Target, an anti-sigma factor antagonist from Micromonosporaceae: MDRGFGVERVVDADRIVVKVRGEIDLMTAGALRDELCDAVKQSPEVVVDLQGVGFLDSTGVRALFDAYRAANELGHRFYVTGAKQWVAKVLDVTGVGKLLAPPA

Starting antibody Fv: VH: EVQLVQSGAEVKKPGSSVKVSCKASGGSFSFYVYSWVRQAPGQGLEWMGGIIPFAGIKNYAQKFQGRVTITADESTSTAYMELSSLRSEDTAVYYCARSGILGVGPAIWGQGTLVTVSS VL: NFMLTQPHSVSESPGKTVTISCTRSSGSIGRRPVYWYQQRPGSAPTTVIYRDDERPSGVPDRFSGSIDSSSNSASLTISGLKTEDEADYYCQSTGGLVTDWVFGGGTKLTVL

Folding the sequences together gives this model.
């Protein structure tokens, strides 16, 4: 947990950027979901930076989607950036990546 | 071991609708692809549409767009396919199948549901 | 959109080897998992190969799958043919989304 999974919140003007690192799985997805849902309540725009994430399983995808739904219920913007390799492929082939894409 | 158990055979009149269920038991339901595939007598397998229950993400084959509705209920681990405006050429065995994301694990097939459309 | 093309039928004697091809019309065959299904008369399909070359538990190792990038095709090979292998065989893959399945036309295997 200590040097693997981590979450850093950066407040940038009218948005919160949540930088995530490590592996998102059953052991860490709950913490991620709670952080993201809190950020969604605090800001009209939340960006999740996945550049530091090397692994994402179904619980991680669920955490991202739960925060996305929470944002939509509030009329807030929520999207992800920086997904690579396995994480990008999972998001792409499921269509979840389109739901979580940055605004045009 | 996951098993997919489908609802029983149905006889329908042209113009009516049919809703076939596919219950997953003995395993997880949510983050998989559930596809609906039909097979008319003497014919090959024809994909109708699919859903990922977790997020309700679904697509339909163009041929069935507007007539097919695919849904899932996570609380009962059951996927559904409804086909409306039935015609005699819709007579077929309707299968559900589950596959993992990106080919993880074998596809699991339901036993099939015969739908006969006749006047 | 793409198509998967299979031979309509193949036949071979018990104990011999048969190969069933599955050619993809556009896009690389290697970018999405290929499945092979066996269907006996009156029965639902069952998986004999998944993710190109993996066998489910209980499928004999005489069933094997492969990918040939140069011909943009997948193959199912059955060695040591037995009469119970007589069935229809379908290949299947996906387009850009994993929900979007495409089947080959199917191949009837006769074991003479």
């Amino acid at each position: 947990m200590d040097r693997g999974f981590g979450v850093e919140r950066v407040v940038d003007a009218d948005r919160i950027v949540v930088k995530v690192r490590g592996e998102i799985d059953l052991m860490t997805a709950g913490a991620l979901r709670d952080e993201l849902c809190d950020a969604v309540k605090q800001s009209p725009e939340v960006v999740v930076d996945l550049q530091g994430v090397g692994f994402l399983d179904s619980t991680g995808v669920r955490a991202l989607f739960d925060a996305y739904r929470a944002a939509n219920e509030l009329g807030h913007r929520f999207y992800v950036t920086g997904a690579k390799q396995w994480v990008a492929k999972v998001l792409d082939v499921t269509g979840v990546g389109k739901l979580l894409a940055p605004p045009a | 071991e996951v098993q997919l158990v489908q609802s029983g055979a149905e006889v329908k009149k042209p113009g009516s609708s049919v809703k076939v269920s596919c219950k997953a038991s003995g395993g997880s339901f949510s983050f998989y692809v559930y596809s609906w595939v039909r097979q008319a007598p003497g014919q090959g397998l024809e994909w109708m549409g699919g859903i990922i229950p977790f997020a309700g993400i679904k697509n339909y084959a163009q041929k069935f767009q507007g007539r097919v509705t695919i849904t899932a209920d996570e609380s009962t681990s059951t996927a559904y396919m409804e086909l409306s405006s039935l015609r005699s050429e819709d007579t077929a065995v309707y299968y559900c199948a589950r596959s993992g994301i990106l080919g993880v694990g074998p596809a699991i097939w339901g036993q099939g549901t015969l739908v006969t459309v006749s006047s | 959109n793409f198509m998967l093309t299979q031979p309509h039928s193949v036949s071979e004697s018990p104990g011999k080897t048969v190969t069933i091809s599955c050619t993809r019309s556009s896009g690389s065959i290697g970018r999405r998992p290929v499945y092979w299904y066996q269907q006996r008369p009156g029965s639902a399909p069952t998986t004999v190969i998944y993710r190109d070359d993996e066998r489910p538990s209980g499928v004999p190792d005489r069933f094997s799958g492969s990918i040939d990038s140069s011909s943009n095709s997948a193959s199912l090979t059955i060695s040591g043919l037995k009469t119970e292998d007589e069935a229809d065989y379908y290949c299947q893959s996906t387009g850009g989304l994993v929900t979007d399945w495409v089947f080959g036309g199917g191949t009837k295997l006769t074991v003479l």

The site was a largely helical surface on which target Val61, Phe65, Val90, Val93, Val96 and Leu99 offered nonpolar contacts, alongside polar Ser58 and Thr94 and basic Arg62, Arg69 and Lys89. The starting design covered it mainly with the heavy-chain loops, while the light chain reached target Lys89 and Val93. Residues are numbered sequentially along each chain, not by an antibody scheme. All structures and outcomes here were predicted computationally, and none was measured.

## Candidate 1

Heavy-chain A55S, computed against the starting design as the first template (the running best), was negative for binding. Ala55 in CDR-H2 had rested against target Phe65, and the serine variant could not be placed reliably. A hydroxyl was probably a poor match for that aromatic surface.

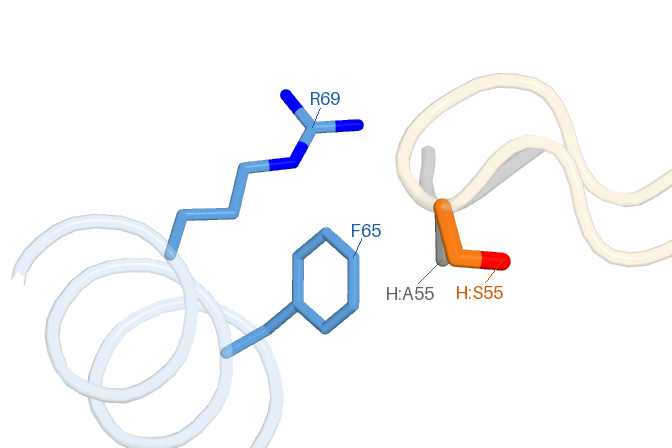
Heavy-chain A55S near target Phe65 and Arg69, with the old side chain gray, the new one orange and target residues blue. In every panel, a dashed line is a polar contact in that particular model; some don't hold up in repeat predictions, and the text doesn't count them.

## Candidate 2

Once heavy-chain F54W was made, the binder was predicted to grip more loosely than the template. Phe54 in CDR-H2 had also lain against target Phe65. Tryptophan kept the aromatic character but gave no dependable pose, suggesting that its larger ring fitted poorly.

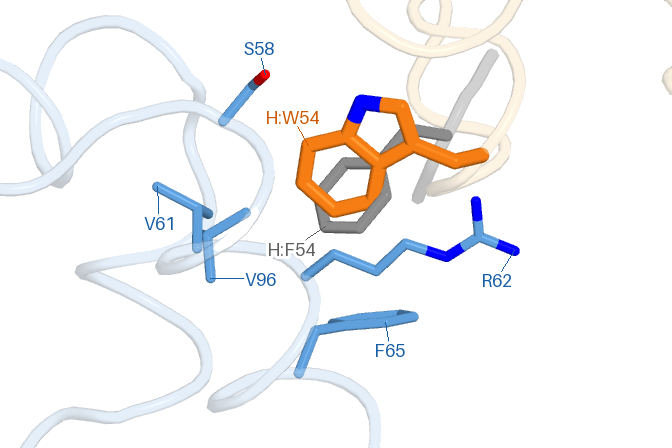
Heavy-chain F54W with target Ser58, Val61, Arg62, Phe65 and Val96.

## Candidate 3

The modelled grip of the heavy-chain S30K+F54N variant loosened, and its placement was uncertain. Asparagine removed the ring that had met target Phe65, while lysine put a positive charge where CDR-H1 Ser30 had grazed target Arg62. Either could have been responsible.

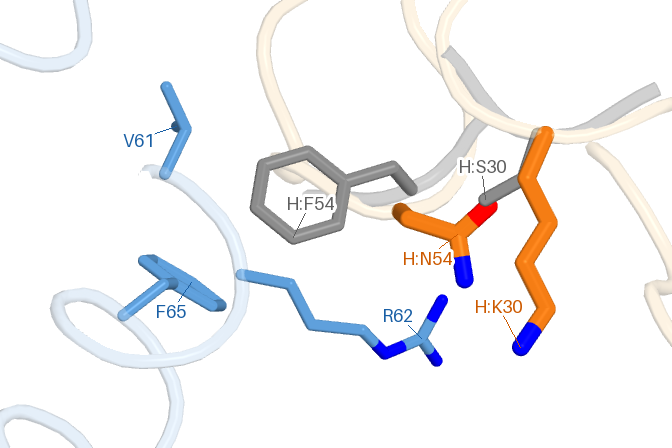
Heavy-chain S30K+F54N, laid onto the template's pose, with target Val61, Arg62 and Phe65.

## Candidate 4

Heavy-chain F31D + light-chain G96K was predicted to be beneficial. In CDR-H1, Phe31 had contacted target Ser58 and Val61; Asp31 instead formed a salt bridge with target Arg62 and a backbone hydrogen bond to Ser58. Light-chain Gly96 had skimmed target Asp92 and Val93, and its replacement only skimmed Val93.

Heavy-chain Phe54 also gained a backbone hydrogen bond to target Arg69, and heavy-chain Ile101 reached target Ser58. The charge pair was a plausible source of the gain, although neither edit was tested alone. Both entered the template.

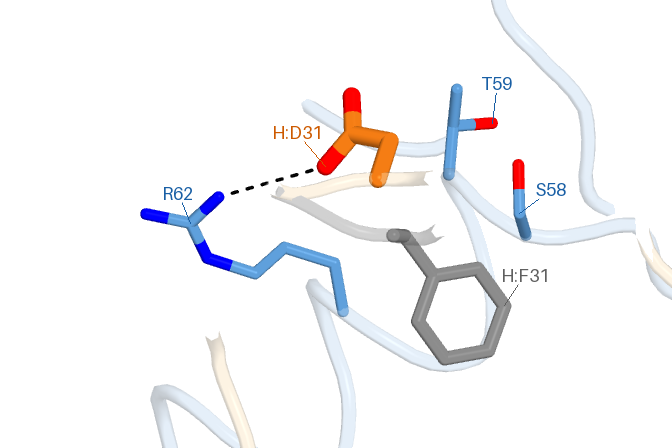
Heavy-chain F31D with target Ser58, Thr59 and Arg62, the old binder laid onto the new pose.

## Candidate 5

The heavy-chain I52H variant showed greatly reduced predicted binding. Ile52 in CDR-H2 had sat against target Thr94, and no reliable complex emerged with histidine. A flat, polar ring apparently could not replace the branched hydrocarbon.

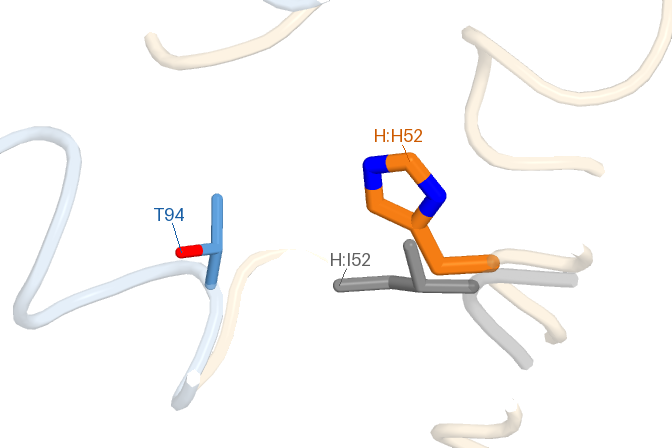
Heavy-chain I52H beside target Thr94.

## Candidate 6

Given light-chain R32I, the variant was expected to surpass the template in binding. Arg32 in CDR-L1 had held a positive charge close to target Lys89, whereas neutral isoleucine merely brushed that residue. Relief of repulsion was the likely explanation, and the edit was carried forward.

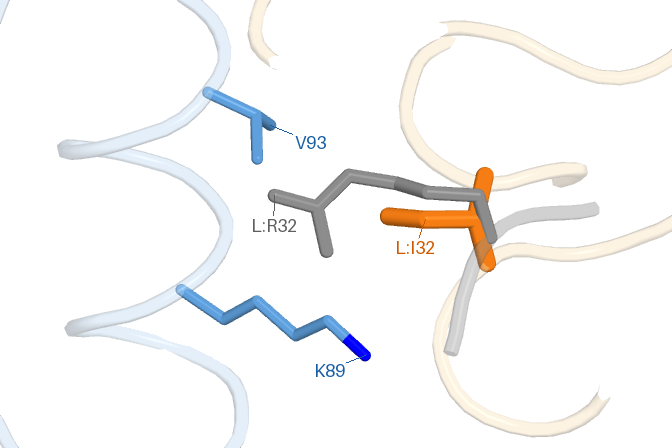
Light-chain R32I with target Lys89 and Val93.

## Candidate 7

Heavy-chain I101L, computed against the template, was negative for binding. Ile101 in CDR-H3 had contacted target Ser58, Val90 and Thr94; leucine exchanged the Val90 contact for one with target Val61. Because the side chains are isomers, the loss pointed to the position of the branch.

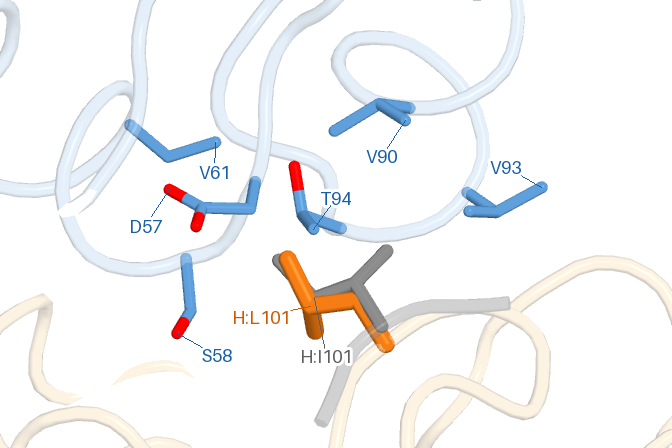
Heavy-chain I101L among target Ser58, Val61, Val90 and Thr94.

## Candidate 8

Once heavy-chain V104E + light-chain R31E+I32R was made, the binder was predicted to grip more tightly than the template. Heavy-chain Val104 had lain against target Phe55 and Trp86, whereas Glu104 hydrogen-bonded to target Ser58. Light-chain position 31 kept its backbone hydrogen bond to target Lys89, now with a complementary charge. The restored light-chain Arg32 again approached that lysine but also contacted target Val93; the neighbouring glutamate may have offset the repulsion.

Elsewhere, heavy-chain Ile57 gained contact with target Leu99, and heavy-chain Leu102 with target Asp57. Heavy-chain Ser30 and Asp31 lost their hydrogen bonds to target Arg62 and Ser58, respectively, and Asp31 lost its packing against Arg62 while keeping the salt bridge. All three edits entered the template, their separate contributions unresolved.

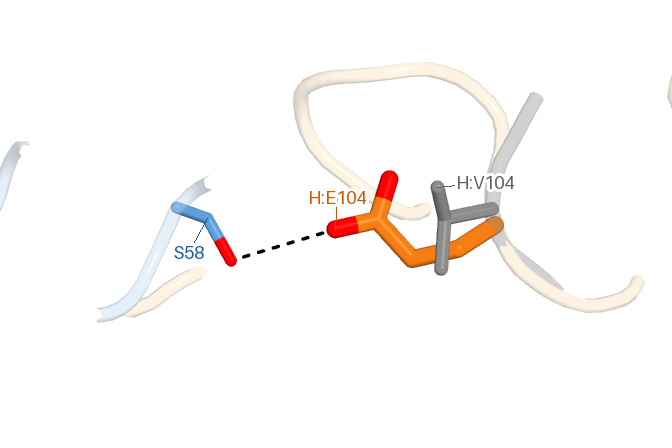
Heavy-chain V104E with target Ser58, the old binder laid onto the new pose.

## Candidate 9

The modelled grip of the heavy-chain I101V+L102E variant loosened sharply. Position 101 kept target Ser58 and added Thr94. Leu102 had contacted target Asp57 and Val90, whereas Glu102 met target Trp86 and formed a salt bridge with Lys89. Heavy-chain Ser30 and Asp31 regained their hydrogen bonds, but heavy-chain Ile57 lost target Leu99. The polar gains seemingly could not repay the loss of nonpolar bulk in CDR-H3, though neither edit was isolated.

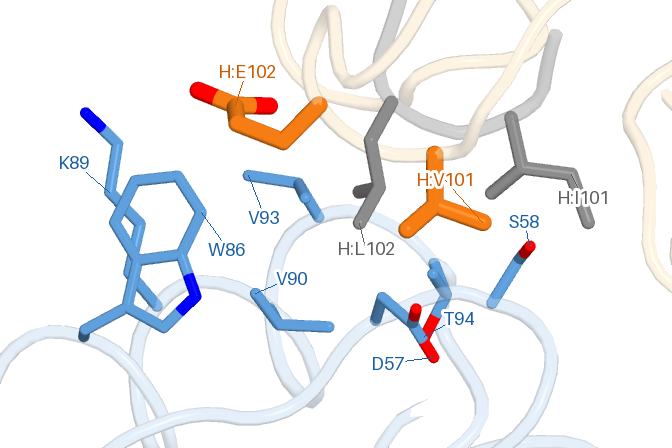
Heavy-chain I101V+L102E with target Asp57, Ser58, Trp86, Lys89, Val90 and Thr94.

## Candidate 10

The computed verdict on heavy-chain I57F+I101M + light-chain V98T was detrimental. Heavy-chain Phe57 retained the contacts with target Gly95, Val96 and Leu99, and Met101 kept target Ser58 while adding Thr94. Light-chain Thr98 preserved both the packing and the backbone-to-backbone hydrogen bond with target Val93. The contacts did not explain the loss.

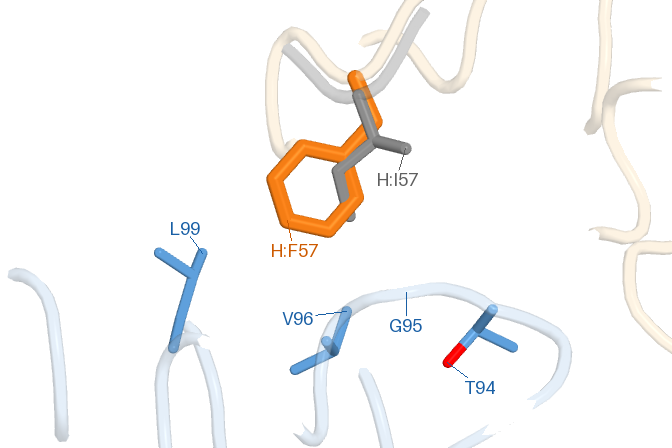
Heavy-chain I57F with target Thr94, Gly95, Val96 and Leu99.

## Candidate 11

The heavy-chain I52P + light-chain E31D+L97E variant showed much weaker predicted binding and could not be positioned with confidence. In the template, heavy-chain Ile52 had grazed target Thr94, light-chain Glu31 had hydrogen-bonded to target Lys89, and light-chain Leu97 had covered target Val93. Proline may have distorted CDR-H2, and a carboxylate in CDR-L3 may have been costly against the valine.

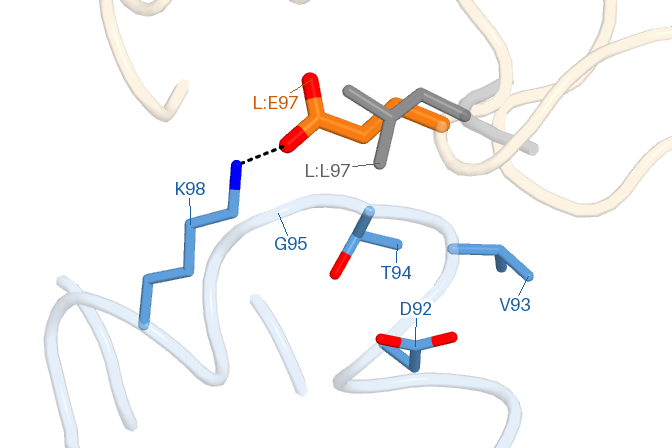
Light-chain L97E with target Asp92, Val93, Thr94, Gly95 and Lys98.

## Candidate 12

Given heavy-chain A55V, the variant was expected to fall short of the template in binding. Valine still met target Phe65, and heavy-chain Ser30 gained a hydrogen bond to target Arg62, so no lost contact accounted for the result. Together with the serine variant, it suggested a preference for a side chain both small and nonpolar.

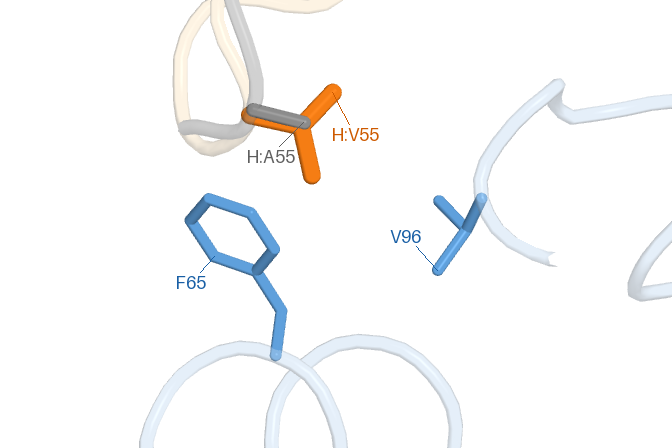
Heavy-chain A55V with target Phe65 and Val96.

## Candidate 13

Heavy-chain I52S+F54Q + light-chain L97T, computed against the template, was strongly negative for binding. Heavy-chain Phe54 had spanned target Val61, Arg62 and Phe65, with a backbone hydrogen bond to Arg69. Heavy-chain Ile52 had brushed target Thr94, and light-chain Leu97 had met target Val93. The variant had no trustworthy pose, plausibly because three hydrophobic side chains became polar at once.

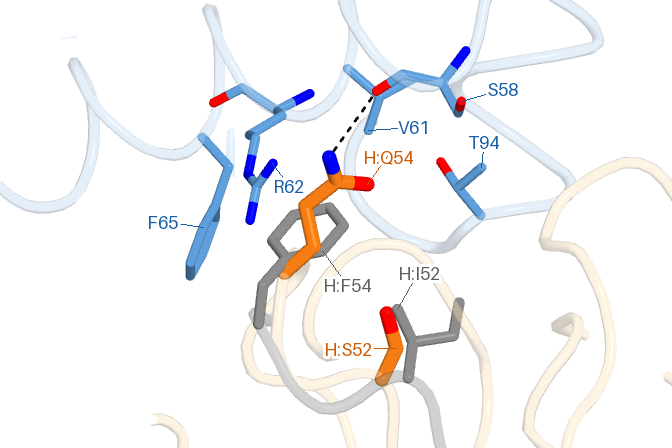
Heavy-chain I52S+F54Q with target Ser58, Val61, Arg62, Phe65 and Thr94.

## Candidate 14

Once heavy-chain I57R + light-chain K96D was made, the binder was predicted to grip far more loosely. Heavy-chain Ile57 had nestled against target Gly95, Val96 and Leu99, which arginine only skimmed. Light-chain Asp96 grazed target Val93, as lysine had, and also the like-charged Asp92. Light-chain Arg32 lost its packing with target Val93. Poorer nonpolar contact probably outweighed a new salt bridge from heavy-chain Glu74 to target Arg62, but either edit could have contributed.

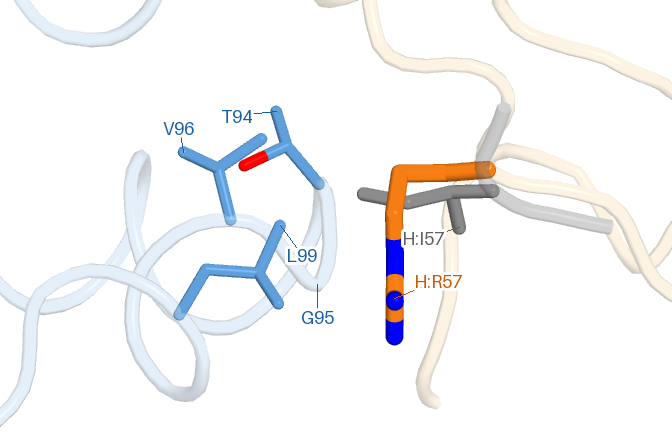
Heavy-chain I57R with target Thr94, Gly95, Val96 and Leu99.

## Candidate 15

The modelled grip of the heavy-chain S30G variant neither tightened nor loosened appreciably. Serine and glycine both made only glancing contact with target Arg62, consistent with a peripheral position. Heavy-chain Glu74 gained a salt bridge to that arginine without evident benefit, and the template stayed unchanged.

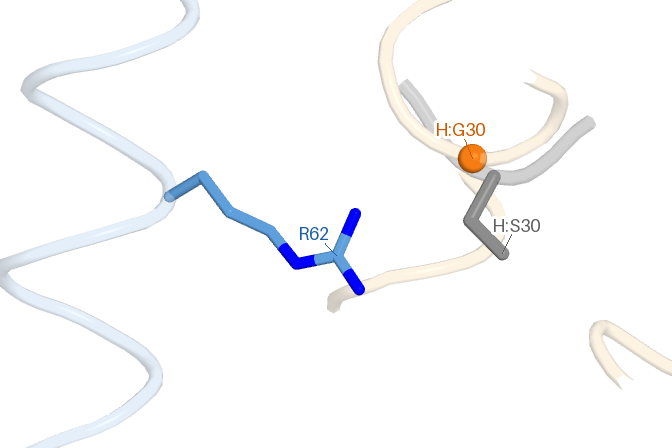
Heavy-chain S30G beside target Arg62.

## Candidate 16

Heavy-chain S30D+D31K + light-chain E31D was predicted to be detrimental. The salt bridge to target Arg62 moved from heavy-chain position 31 to Asp30, while Lys31 lay against target Thr59. Light-chain Asp31 kept the backbone hydrogen bond to target Lys89. A lysine so near target Arg62 may have undermined the relocated charge pair, although the edits were not separated.

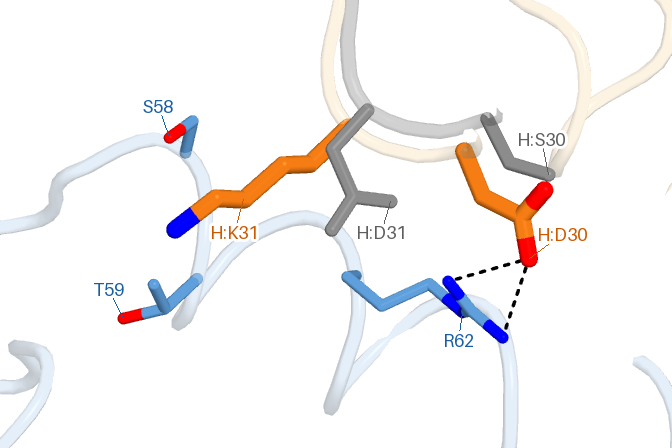
Heavy-chain S30D+D31K with target Ser58, Thr59 and Arg62.

## Candidate 17

The heavy-chain P53A variant showed improved predicted binding and became the template. Neither proline nor alanine touched the target consistently, and heavy-chain Phe54 lost its backbone hydrogen bond to target Arg69, so the contacts left the gain unexplained. Removing the proline's constraint may have let CDR-H2 settle more favorably.

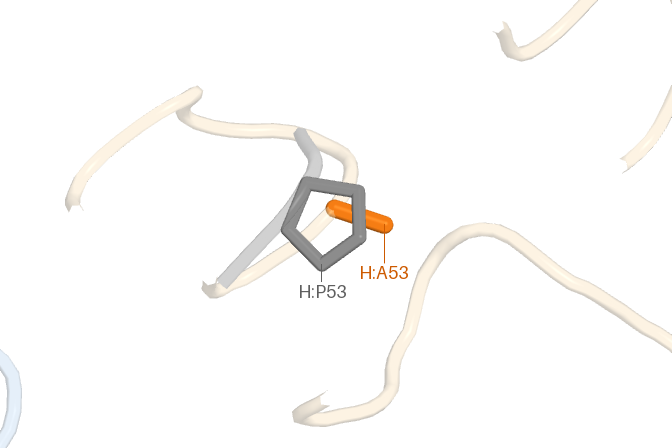
Heavy-chain P53A, with no target residue close enough to be drawn.

## Best design and site preferences

The best design overall was candidate 17: VH: EVQLVQSGAEVKKPGSSVKVSCKASGGSFSDYVYSWVRQAPGQGLEWMGGIIAFAGIKNYAQKFQGRVTITADESTSTAYMELSSLRSEDTAVYYCARSGILGEGPAIWGQGTLVTVSS VL: NFMLTQPHSVSESPGKTVTISCTRSSGSIGERPVYWYQQRPGSAPTTVIYRDDERPSGVPDRFSGSIDSSSNSASLTISGLKTEDEADYYCQSTGKLVTDWVFGGGTKLTVL

It differed from the start by heavy-chain F31D+P53A+V104E and light-chain R31E+G96K. Its predicted binding was far better, and its interface was modelled with confidence, including salt bridges from heavy-chain framework Glu74 to target Arg62 and Arg69.

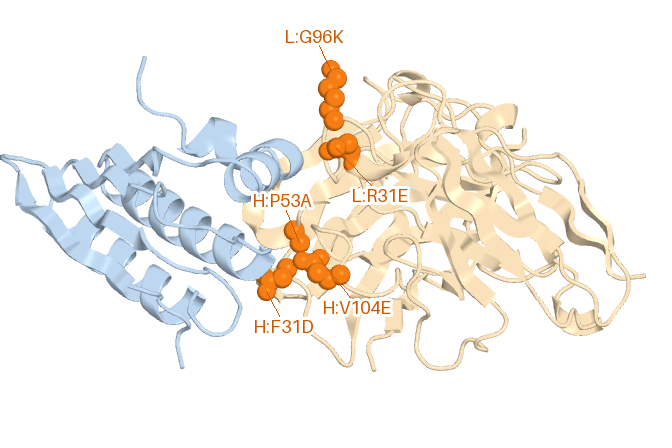
The final complex, with the target pale blue, the binder pale orange and side chains that differ from the start as orange spheres.

The predictions favored a closely fitted nonpolar core. In heavy-chain CDR-H2, this meant aliphatic Ile52 on target Thr94, aromatic Phe54 and small Ala55 on target Phe65, and Ile57 on target Gly95, Val96 and Leu99, with alanine preferred to proline at heavy-chain position 53. Heavy-chain Ile101 and Leu102 covered target Ser58, Asp57 and Val90. Light-chain Arg32, Leu97 and Val98 gathered around target Val93, with Val98 adding a backbone hydrogen bond.

Around that core, the favored designs carried acidic residues, each introduced alongside other edits: heavy-chain Asp31 at target Arg62, heavy-chain Glu104 at target Ser58 and light-chain Glu31 near target Lys89. The predictions disfavored polar or charged replacements within the core, even when a salt bridge resulted, and appeared to penalize uncompensated positive charge near target Lys89. They also disfavored extra bulk at heavy-chain positions 54 and 55 and altered branching at heavy-chain position 101.